Student: What surface does the binder cover? The target is a bacterial S26 family signal peptidase, or possibly one domain of it, and the binder is a 90-residue helical minibinder.

Target: MLEKINFIPFLSQTPTKINVSGSSMHPFLEENDKVLVVSATKETINEGDIVVFRREGKDYIHRAILIKGGKFYEIGDNQCAGNWETFDQPLAKVLIVEKNDGRKIDLSEGKQRQLARKIASFQKIRYKRLELRKKIKFKPLFFLTSKYYRIMEIFIKPKNIL

Starting binder: MNLSKEEKKAVKQFKKAFEKVILDYAEKFAKKEGKEKYKDAKKAAKIDAKALKQESNLLLAKYLLAKGVDTDIAEGVINGDESVFKKLLQ

Modelled complex:
């Protein structure tokens, strides 16, 4: 959950730094990371972009993985299902990630854009499997994937004791 | 950027454990569904096992990107490139 006061400058064209909170974009975005965001529109958001958007008075930071019919499908990297969103303001995209150790990741860089598109392409499988689940009841396998995200965090993270 | 010994161990355990679980789950699912839905359950389980492997590679690649690993290595992990995994675990 992003701090609401930081969203007010969000409507300007001036890039704004926002603190990351929550785990929906884990492992790529972590607690205490900062993101530099710029105002975005339907014309500037591409598949794979990390988008900051408002829904029901709350602000979210998730990946846009599918753009269709004047909407985008957003999903947290750490989530098994997402939602369709309109391009209503306020809306921004992340340009730079500042990790809590000071490293910066420039998401506008060509290789980073290429990776983001590939990430979105693979994460579209989550959307397709959710639609298929409604028909053929693959629920146990689908939920196993979600549990393995959480288990894998334990195996990968034990060295980085906070 | 080089991973620590502990990170390398976690990556090996992560990859090995997940592959075994995928294979076990695909086998159990095919056995459970085979008598009712003929042979289609086995095919569906194999498709889901492949999808789960892709998800595990993607999760690891995003972790490595967050840790500052080169984008070419992260892309190789996403693609399941075994030579990249060997280089990562050296």
């Amino acid at each position: 959950m992003l701090e609401k006061i930081n969203f007010i400058p969000f409507l300007s064209q001036t890039p704004t730094k926002i603190n990351v909170s929550g785990s929906s974009m884990h492992p790529f975005l972590e607690e205490n990371d900062k993101v530099l965001v710029v105002s975005a529109t339907k014309e500037t958001i591409n598949e794979g972009d990390i988008v900051v958007f408002r829904r029901e008075g709350k602000d979210y930071i998730h990946r846009a993985i599918l753009i269709k019919g004047g909407k985008f499908y957003e999903i947290g990297d750490n989530q098994c299902a997402g939602n369709w969103e309109t391009f209503d303001q306020p809306l921004a995209k992340v340009l730079i990630v500042e990790k809590n150790d000071g490293r910066k990741i420039d998401l506008s860089e060509g290789k980073q854009r290429q990776l983001a598109r590939k990430i979105a392409s693979f994460q579209k499988i989550r959307y397709k499997r959710l639609e298929l689940r409604k028909k053929i009841k693959f629920k146990p396998l689908f939920f196993l994937t979600s549990k393995y995200y959480r288990i894998m965090e334990i195996f990968i993270k034990p060295k980085n004791i906070l | 950027m080089n991973l620590s010994k502990e990170e390398k161990k976690a990556v090996k355990q992560f990859k090995k454990a997940f592959e075994k679980v995928i294979l076990d789950y695909a086998e159990k699912f095919a056995k459970k569904e085979g008598k009712e839905k003929y042979k289609d359950a086995k095919k569906a389980a194999k498709i889901d096992a492949k999808a789960l492997k892709q998800e595990s590679n993607l999760l690891l690649a995003k972790y490595l990107l967050a840790k500052g690993v080169d984008t070419d290595i992260a892309e190789g992990v996403i693609n399941g490139d075994e030579s990249v995994f060997k280089k990562l675990l050296q």

Tutor: It covers a largely helical face, where nonpolar target residues such as L115, I119, F122, Y148 and M152 lie among the positively charged K111, K118, R126 and R129. Loops add P27, F28 and D77. Every structure and binding outcome here is computed, and none comes from measurement. We compare each design with the reference, the best so far, beginning with the starting binder.

Student: Would one anticipate a drop in predicted binding with E to K at position 7, L to D at 52, E to Q at 55 and I to E at 78?

Tutor: Yes, the predicted binding is weaker, with no reliable pose. In the reference, binder L52 touches target T145, E55 pairs with target R126, and I78 rests on target K118 and F122. Position 7 has no steady contact. Charging nonpolar contacts and removing a salt bridge could each hurt.

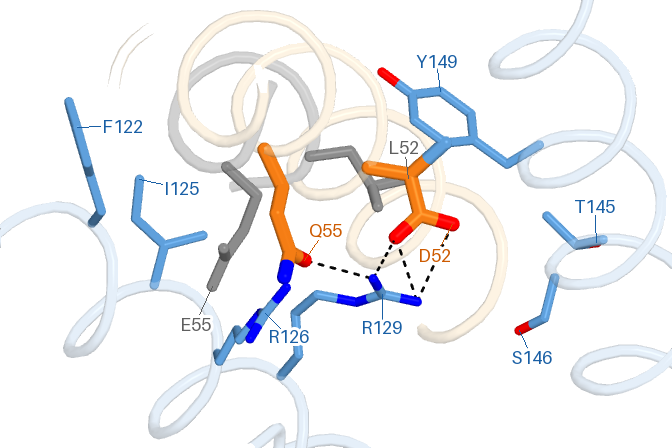
Binder E to Q at 55 and L to D at 52 near target R126, R129 and T145, with old side chains gray, new ones orange and target residues blue. In every panel, a dashed line is a polar contact in that particular model; the discussion ignores those that don't recur across predictions.

Student: Is the binder predicted to bind better with Q to L at position 13 and V to R at 21?

Tutor: No, the prediction is worse, and the placement is uncertain. Binder Q13 only grazes target F155 and V21 makes no lasting contact, so the old contacts explain little.

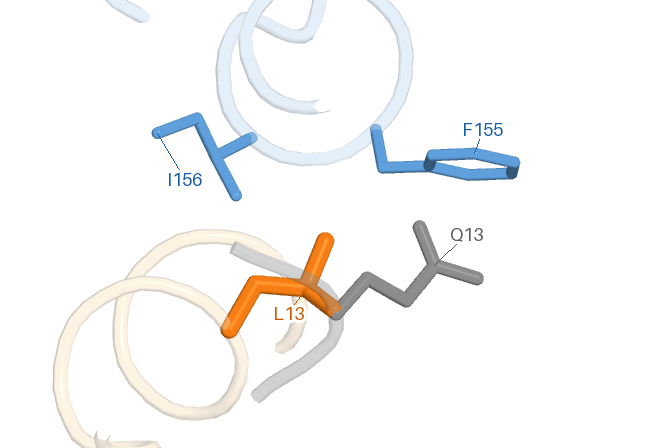
Q to L at 13, with target F155 and I156.

Student: What is the net effect of D to E at position 72?

Tutor: A predicted loss, without a dependable pose. Binder D72 forms a salt bridge with target K111. Glutamate keeps the charge but is longer, so the geometry may matter.

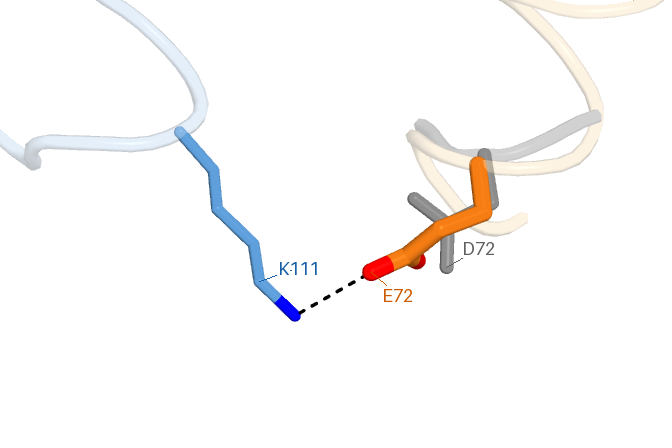
D to E at 72, with target K111.

Student: With F to Y at position 18, K to M at 62, L to E at 65 and A to M at 66, would the binder be expected to hold more firmly?

Tutor: No, less firmly in the model, which cannot place it confidently. Binder F18 lies against target Y148, K62 pairs with target D77, and L65 and A66 both touch target F28. A charge beside that ring or extra bulk at 66 could be costly, but neither is isolated.

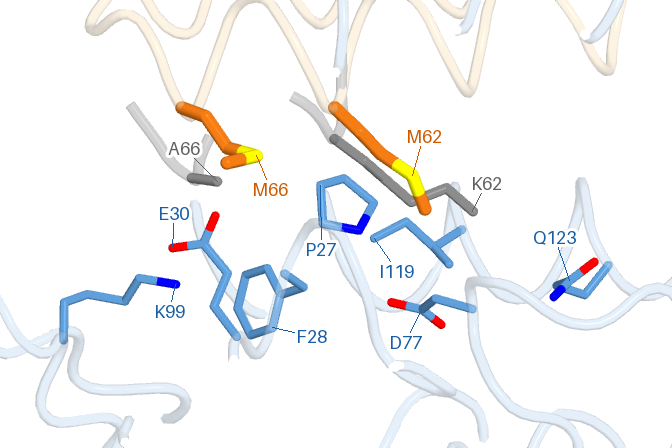
K to M at 62 and A to M at 66, with target P27, F28 and D77.

Student: Is binding expected to weaken with L to W at position 52, T to S at 71 and N to Q at 79?

Tutor: Yes, it is expected to weaken, and the pose is unresolved. Tryptophan may crowd target T145, serine lacks a methyl group that binder T71 can offer target L115, and glutamine may disturb binder N79's hydrogen bond to target K118.

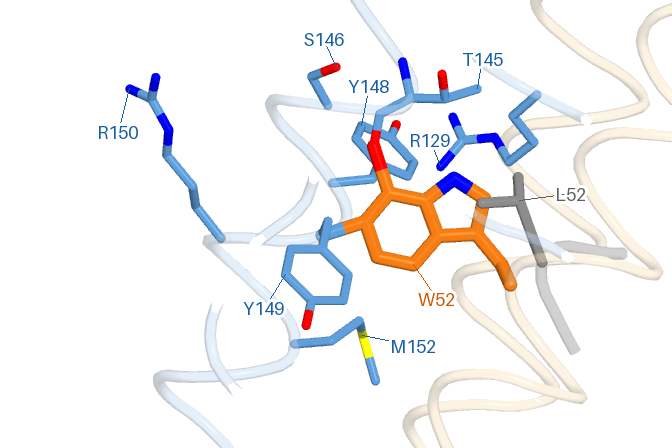
L to W at 52, with target T145, Y148 and Y149.

Student: Is the predicted binding better with E to L at position 55, K to R at 62 and N to T at 79?

Tutor: No, it is computed to be worse, with no trustworthy arrangement. Leucine cannot reproduce binder E55's salt bridge to target R126 or its hydrogen bond to target Y149. Arginine keeps a positive charge near R126, and threonine may not reach target K118. Any of these could contribute.

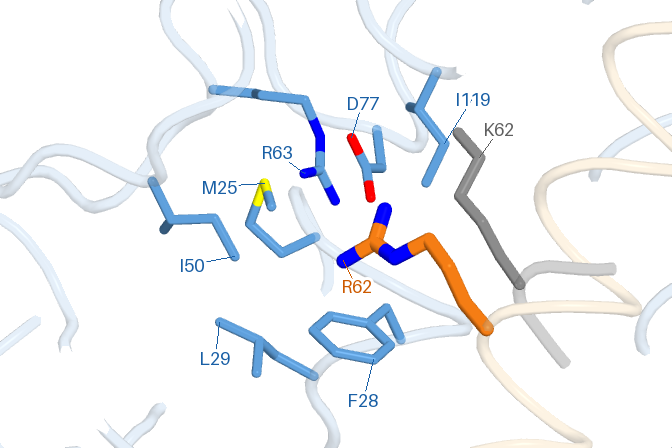
K to R at 62, laid onto the earlier design's pose, with target F28, R63, D77 and I119.

Student: What is the overall effect of T to L at position 71?

Tutor: A predicted gain, making this the reference. On the binder's third helix, T71 touches only target L115, whereas leucine also reaches K111 and Q112. The larger nonpolar side chain probably covers that patch better. Contacts shift elsewhere too: binder L59 gains target Y148, while binder E55 loses its hydrogen bond to Y149.

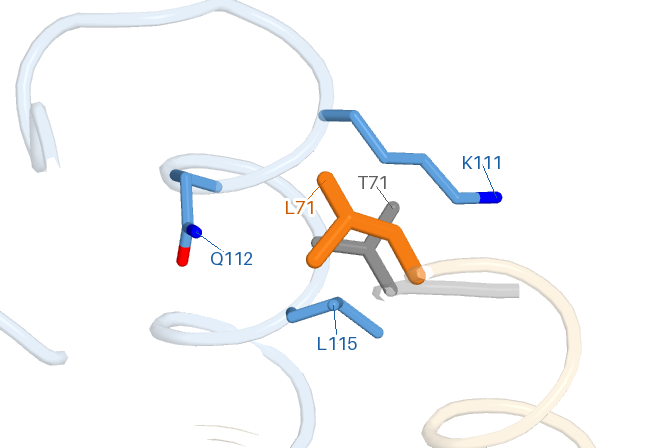
T to L at 71, with target K111, Q112 and L115.

Student: Would E to I at position 33, A to L at 66 and E to W at 75 give a firmer predicted hold?

Tutor: No, the modelled hold is far weaker, and no pose is convincing. Binder E33 touches target F138, and E75 forms salt bridges with target K111 and K118, which tryptophan cannot. Leucine may also crowd target F28.

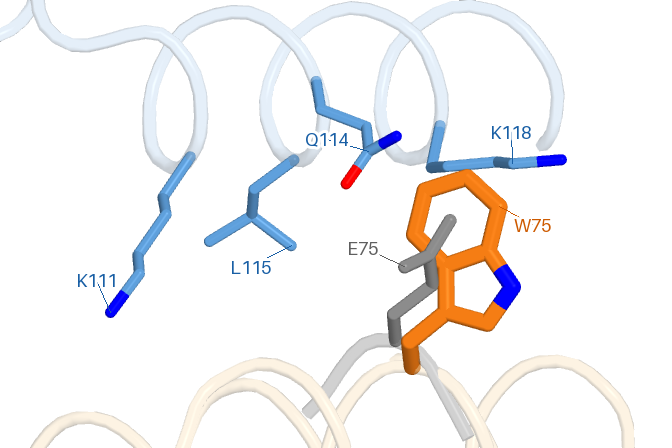
E to W at 75, with target K111, L115 and K118.

Student: Would one anticipate poorer computed binding with Q to F at position 13 and A to F at 66?

Tutor: Yes, much poorer binding is predicted, with the docking unclear. Binder Q13 contacts target F155, while A66 sits against target F28 and makes a backbone hydrogen bond to R103. That close approach may leave little room for a ring, though position 13 could share the blame.

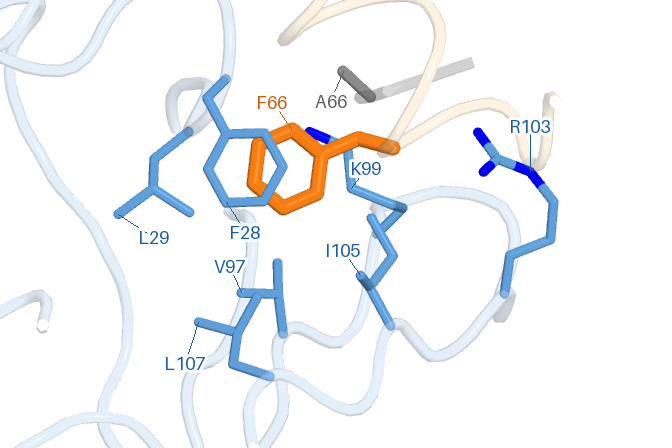
A to F at 66, laid onto the earlier design's pose, with target F28, K99 and R103.

Student: Does modelled binding improve with E to Q at position 6, L to E at 52, L to E at 58 and A to I at 66?

Tutor: No, it is predicted to be far worse, and the pose is unreliable. Binder E6 has no steady partner, but L52 now lies on target Y148, and L58 on target I119, F122 and Q123. Burying charges there is probably expensive, and position 66 grows again.

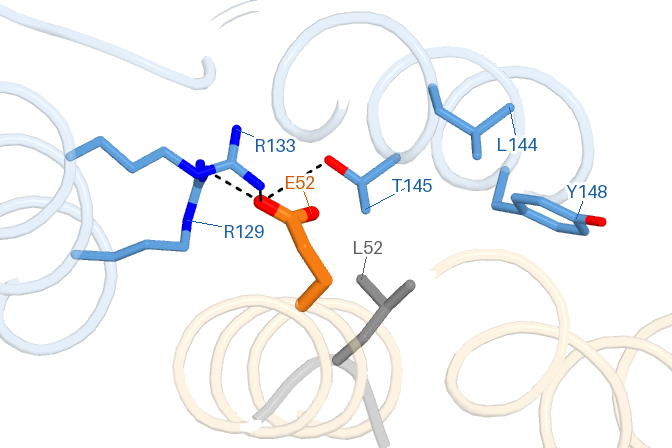
L to E at 52, with target R129, L144 and Y148.

Student: What net effect does D to M at position 48 have?

Tutor: A large computed loss, leaving the binder's placement in doubt. Binder D48 forms a salt bridge with target R129, which neutral methionine cannot. As the only change, it suggests that a negative charge matters here.

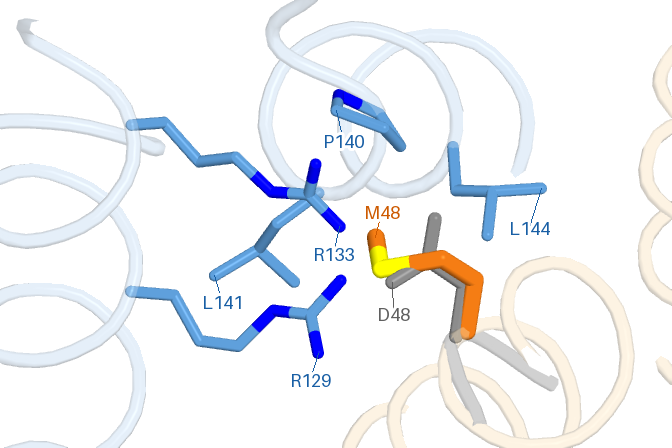
D to M at 48, laid onto the earlier design's pose, with target R129, R133 and L141.

Student: Would the binder be expected to grip more firmly with F to M at position 18 and I to L at 78?

Tutor: Yes, a firmer grip is predicted, and both enter the reference. The partners stay the same: target Y148 for binder 18, and target K118 and F122 for binder 78. Flexible methionine may fit more easily, but the contacts don't settle it.

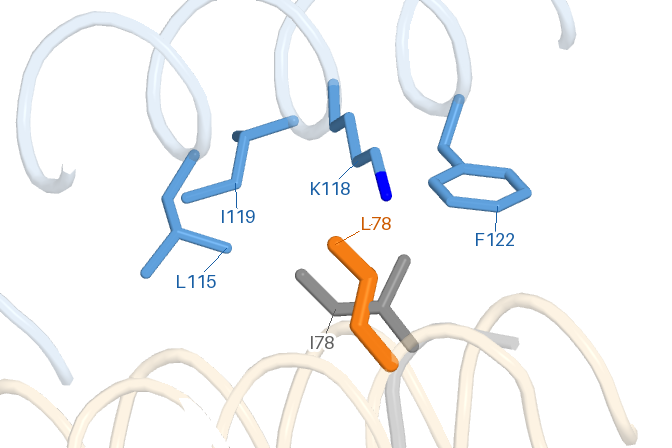
I to L at 78, with target K118 and F122.

Student: Should we anticipate a fall in predicted binding from D to S at position 40 and Y to F at 63?

Tutor: No, comparable binding is predicted, so the reference stays. Binder 40 has no stable contact either way. Binder F63 keeps target P27 and adds Y149 and I156, but binder D48 loses its bridge to target R129. These may offset each other.

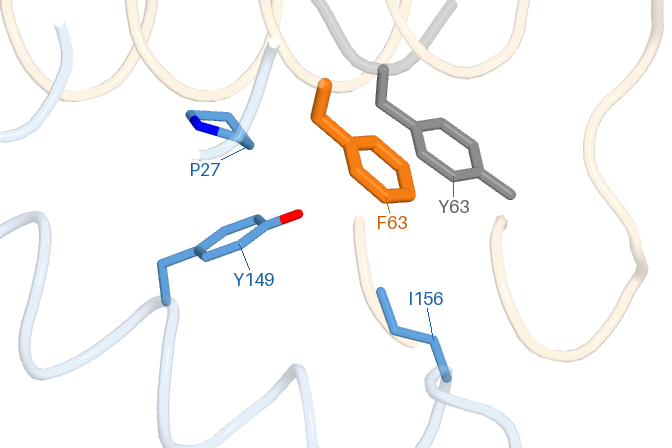
Y to F at 63, with target P27, Y149 and I156.

Student: Is it computed to bind better with V to F at position 21, D to E at 48 and K to L at 62?

Tutor: Yes, better by prediction, and all three carry forward. Binder F21 reaches target Y148, where valine had no steady contact, and E48 preserves the bridge to target R129. Binder L62 gives up lysine's bridge to target D77, but adds F28 to its contacts with P27, D77 and I119, and removes a like charge near R126. Nonpolar packing may suit this spot, although methionine here belongs to a losing design, and no single change can claim the gain.

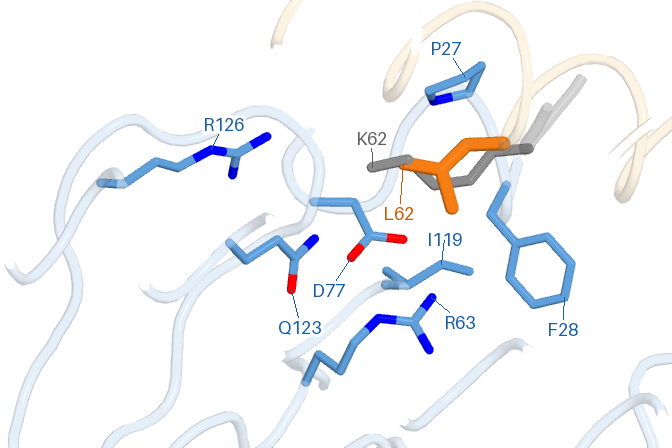
K to L at 62, with target P27, F28, D77, I119 and R126.

Student: What is the net effect of going back from L to I at position 78?

Tutor: Essentially none is predicted, so the reference keeps leucine. Both contact target K118 and F122. This hints that M18 drives the earlier paired gain, though the surroundings now differ.

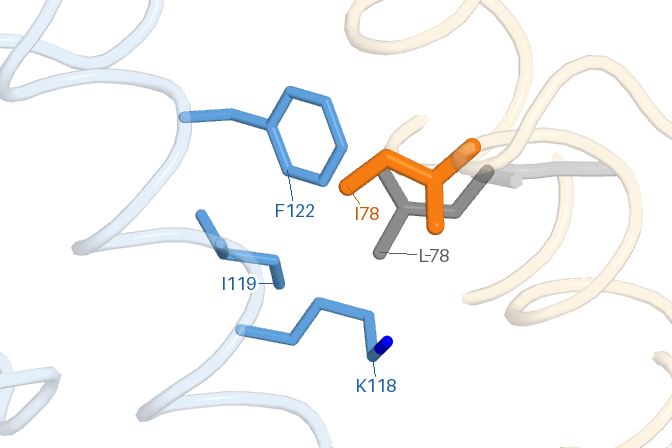
L to I at 78, with target K118, I119 and F122.

Student: With A to Y at position 66, would the predicted hold be firmer?

Tutor: No, it is modelled as far less firm. Tyrosine keeps target F28 and the backbone bond to R103, and adds E30 and K99, but binder L62 loses F28. The ring may disturb the neighbouring fit, consistent with every design that enlarges position 66 faring worse.

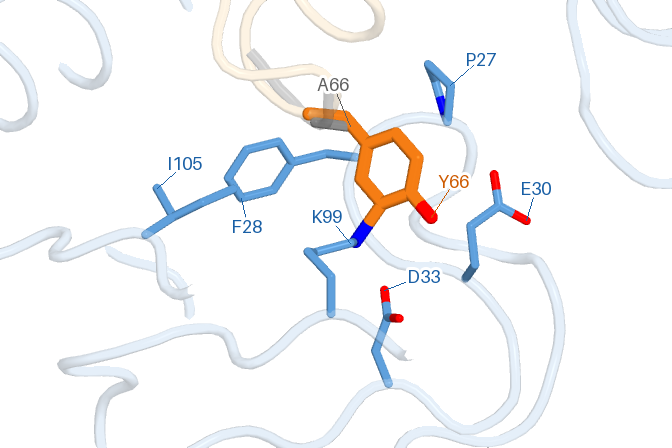
A to Y at 66, with target F28, E30 and K99.

Student: Would one expect the modelled binding to weaken with S to T at position 4, L to I at 59, Y to F at 63 and L to A at 88?

Tutor: No, better binding is expected, and all four are kept. Binder 4 and 88 have no steady target contacts. Binder I59 retains target Y148 and M152 and adds P27 and F155, while F63 keeps P27 and trades M152 and I156 for F155. Binder K67 also gains a bridge to target E30. Closer nonpolar packing plausibly helps, but the credit cannot be divided.

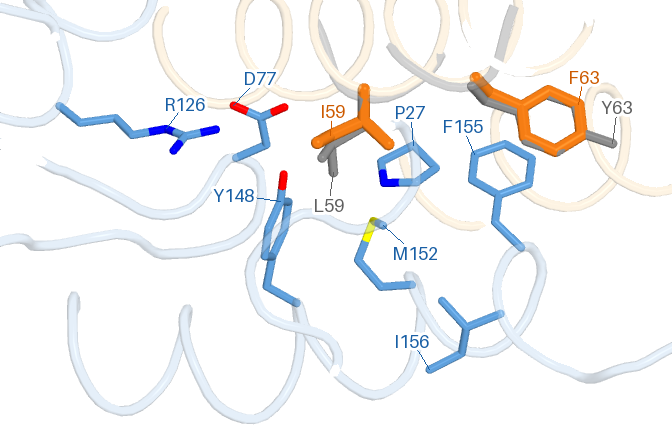
L to I at 59 and Y to F at 63, with target P27, Y148, M152 and F155.

Student: Which design is best overall?

Tutor: That last one, with a confidently modelled interface and far better predicted binding than the start.

Final binder: MNLTKEEKKAVKQFKKAMEKFILDYAEKFAKKEGKEKYKDAKKAAKIEAKALKQESNLILALFLLAKGVDLDIAEGVLNGDESVFKKALQ

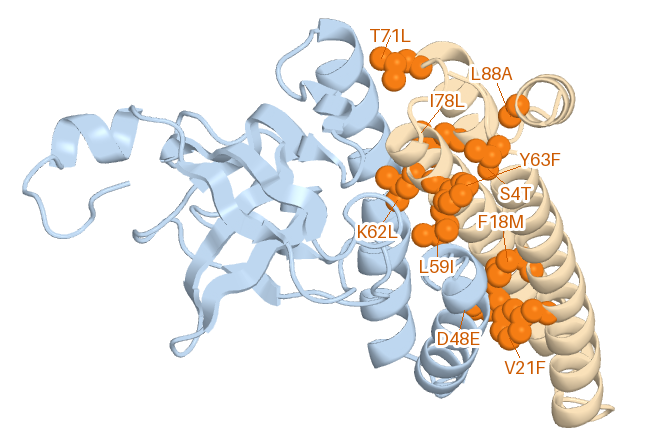
The whole final complex, with the target pale blue, the binder pale orange and side chains that differ from the start as orange spheres.

Student: So what does this target want from a binder?

Tutor: The predictions favor a nonpolar core with acidic partners for the target's positive residues. Binder F14, M18 and F21 gather around target I151, while I59, L62 and F63 surround target P27. Leucines at binder 52 and 58 meet target L144 and I119, leucine at 71 covers target L115, and either leucine or isoleucine at 78 suits target F122.

They also favor negative charges at binder 48, facing target R129 and R133, at 55, facing R126, at 72, facing K111, and at 75, facing K118. Single changes support an acid at 48 and aspartate over glutamate at 72, while the evidence for 55 and 75 comes from combinations.

The predictions argue for keeping alanine at binder 66, beside target F28, and avoiding bulk there even when it adds contacts. More tentatively, they argue against tryptophan at 52 and against charges at the nonpolar positions 52, 58, 65 and 78.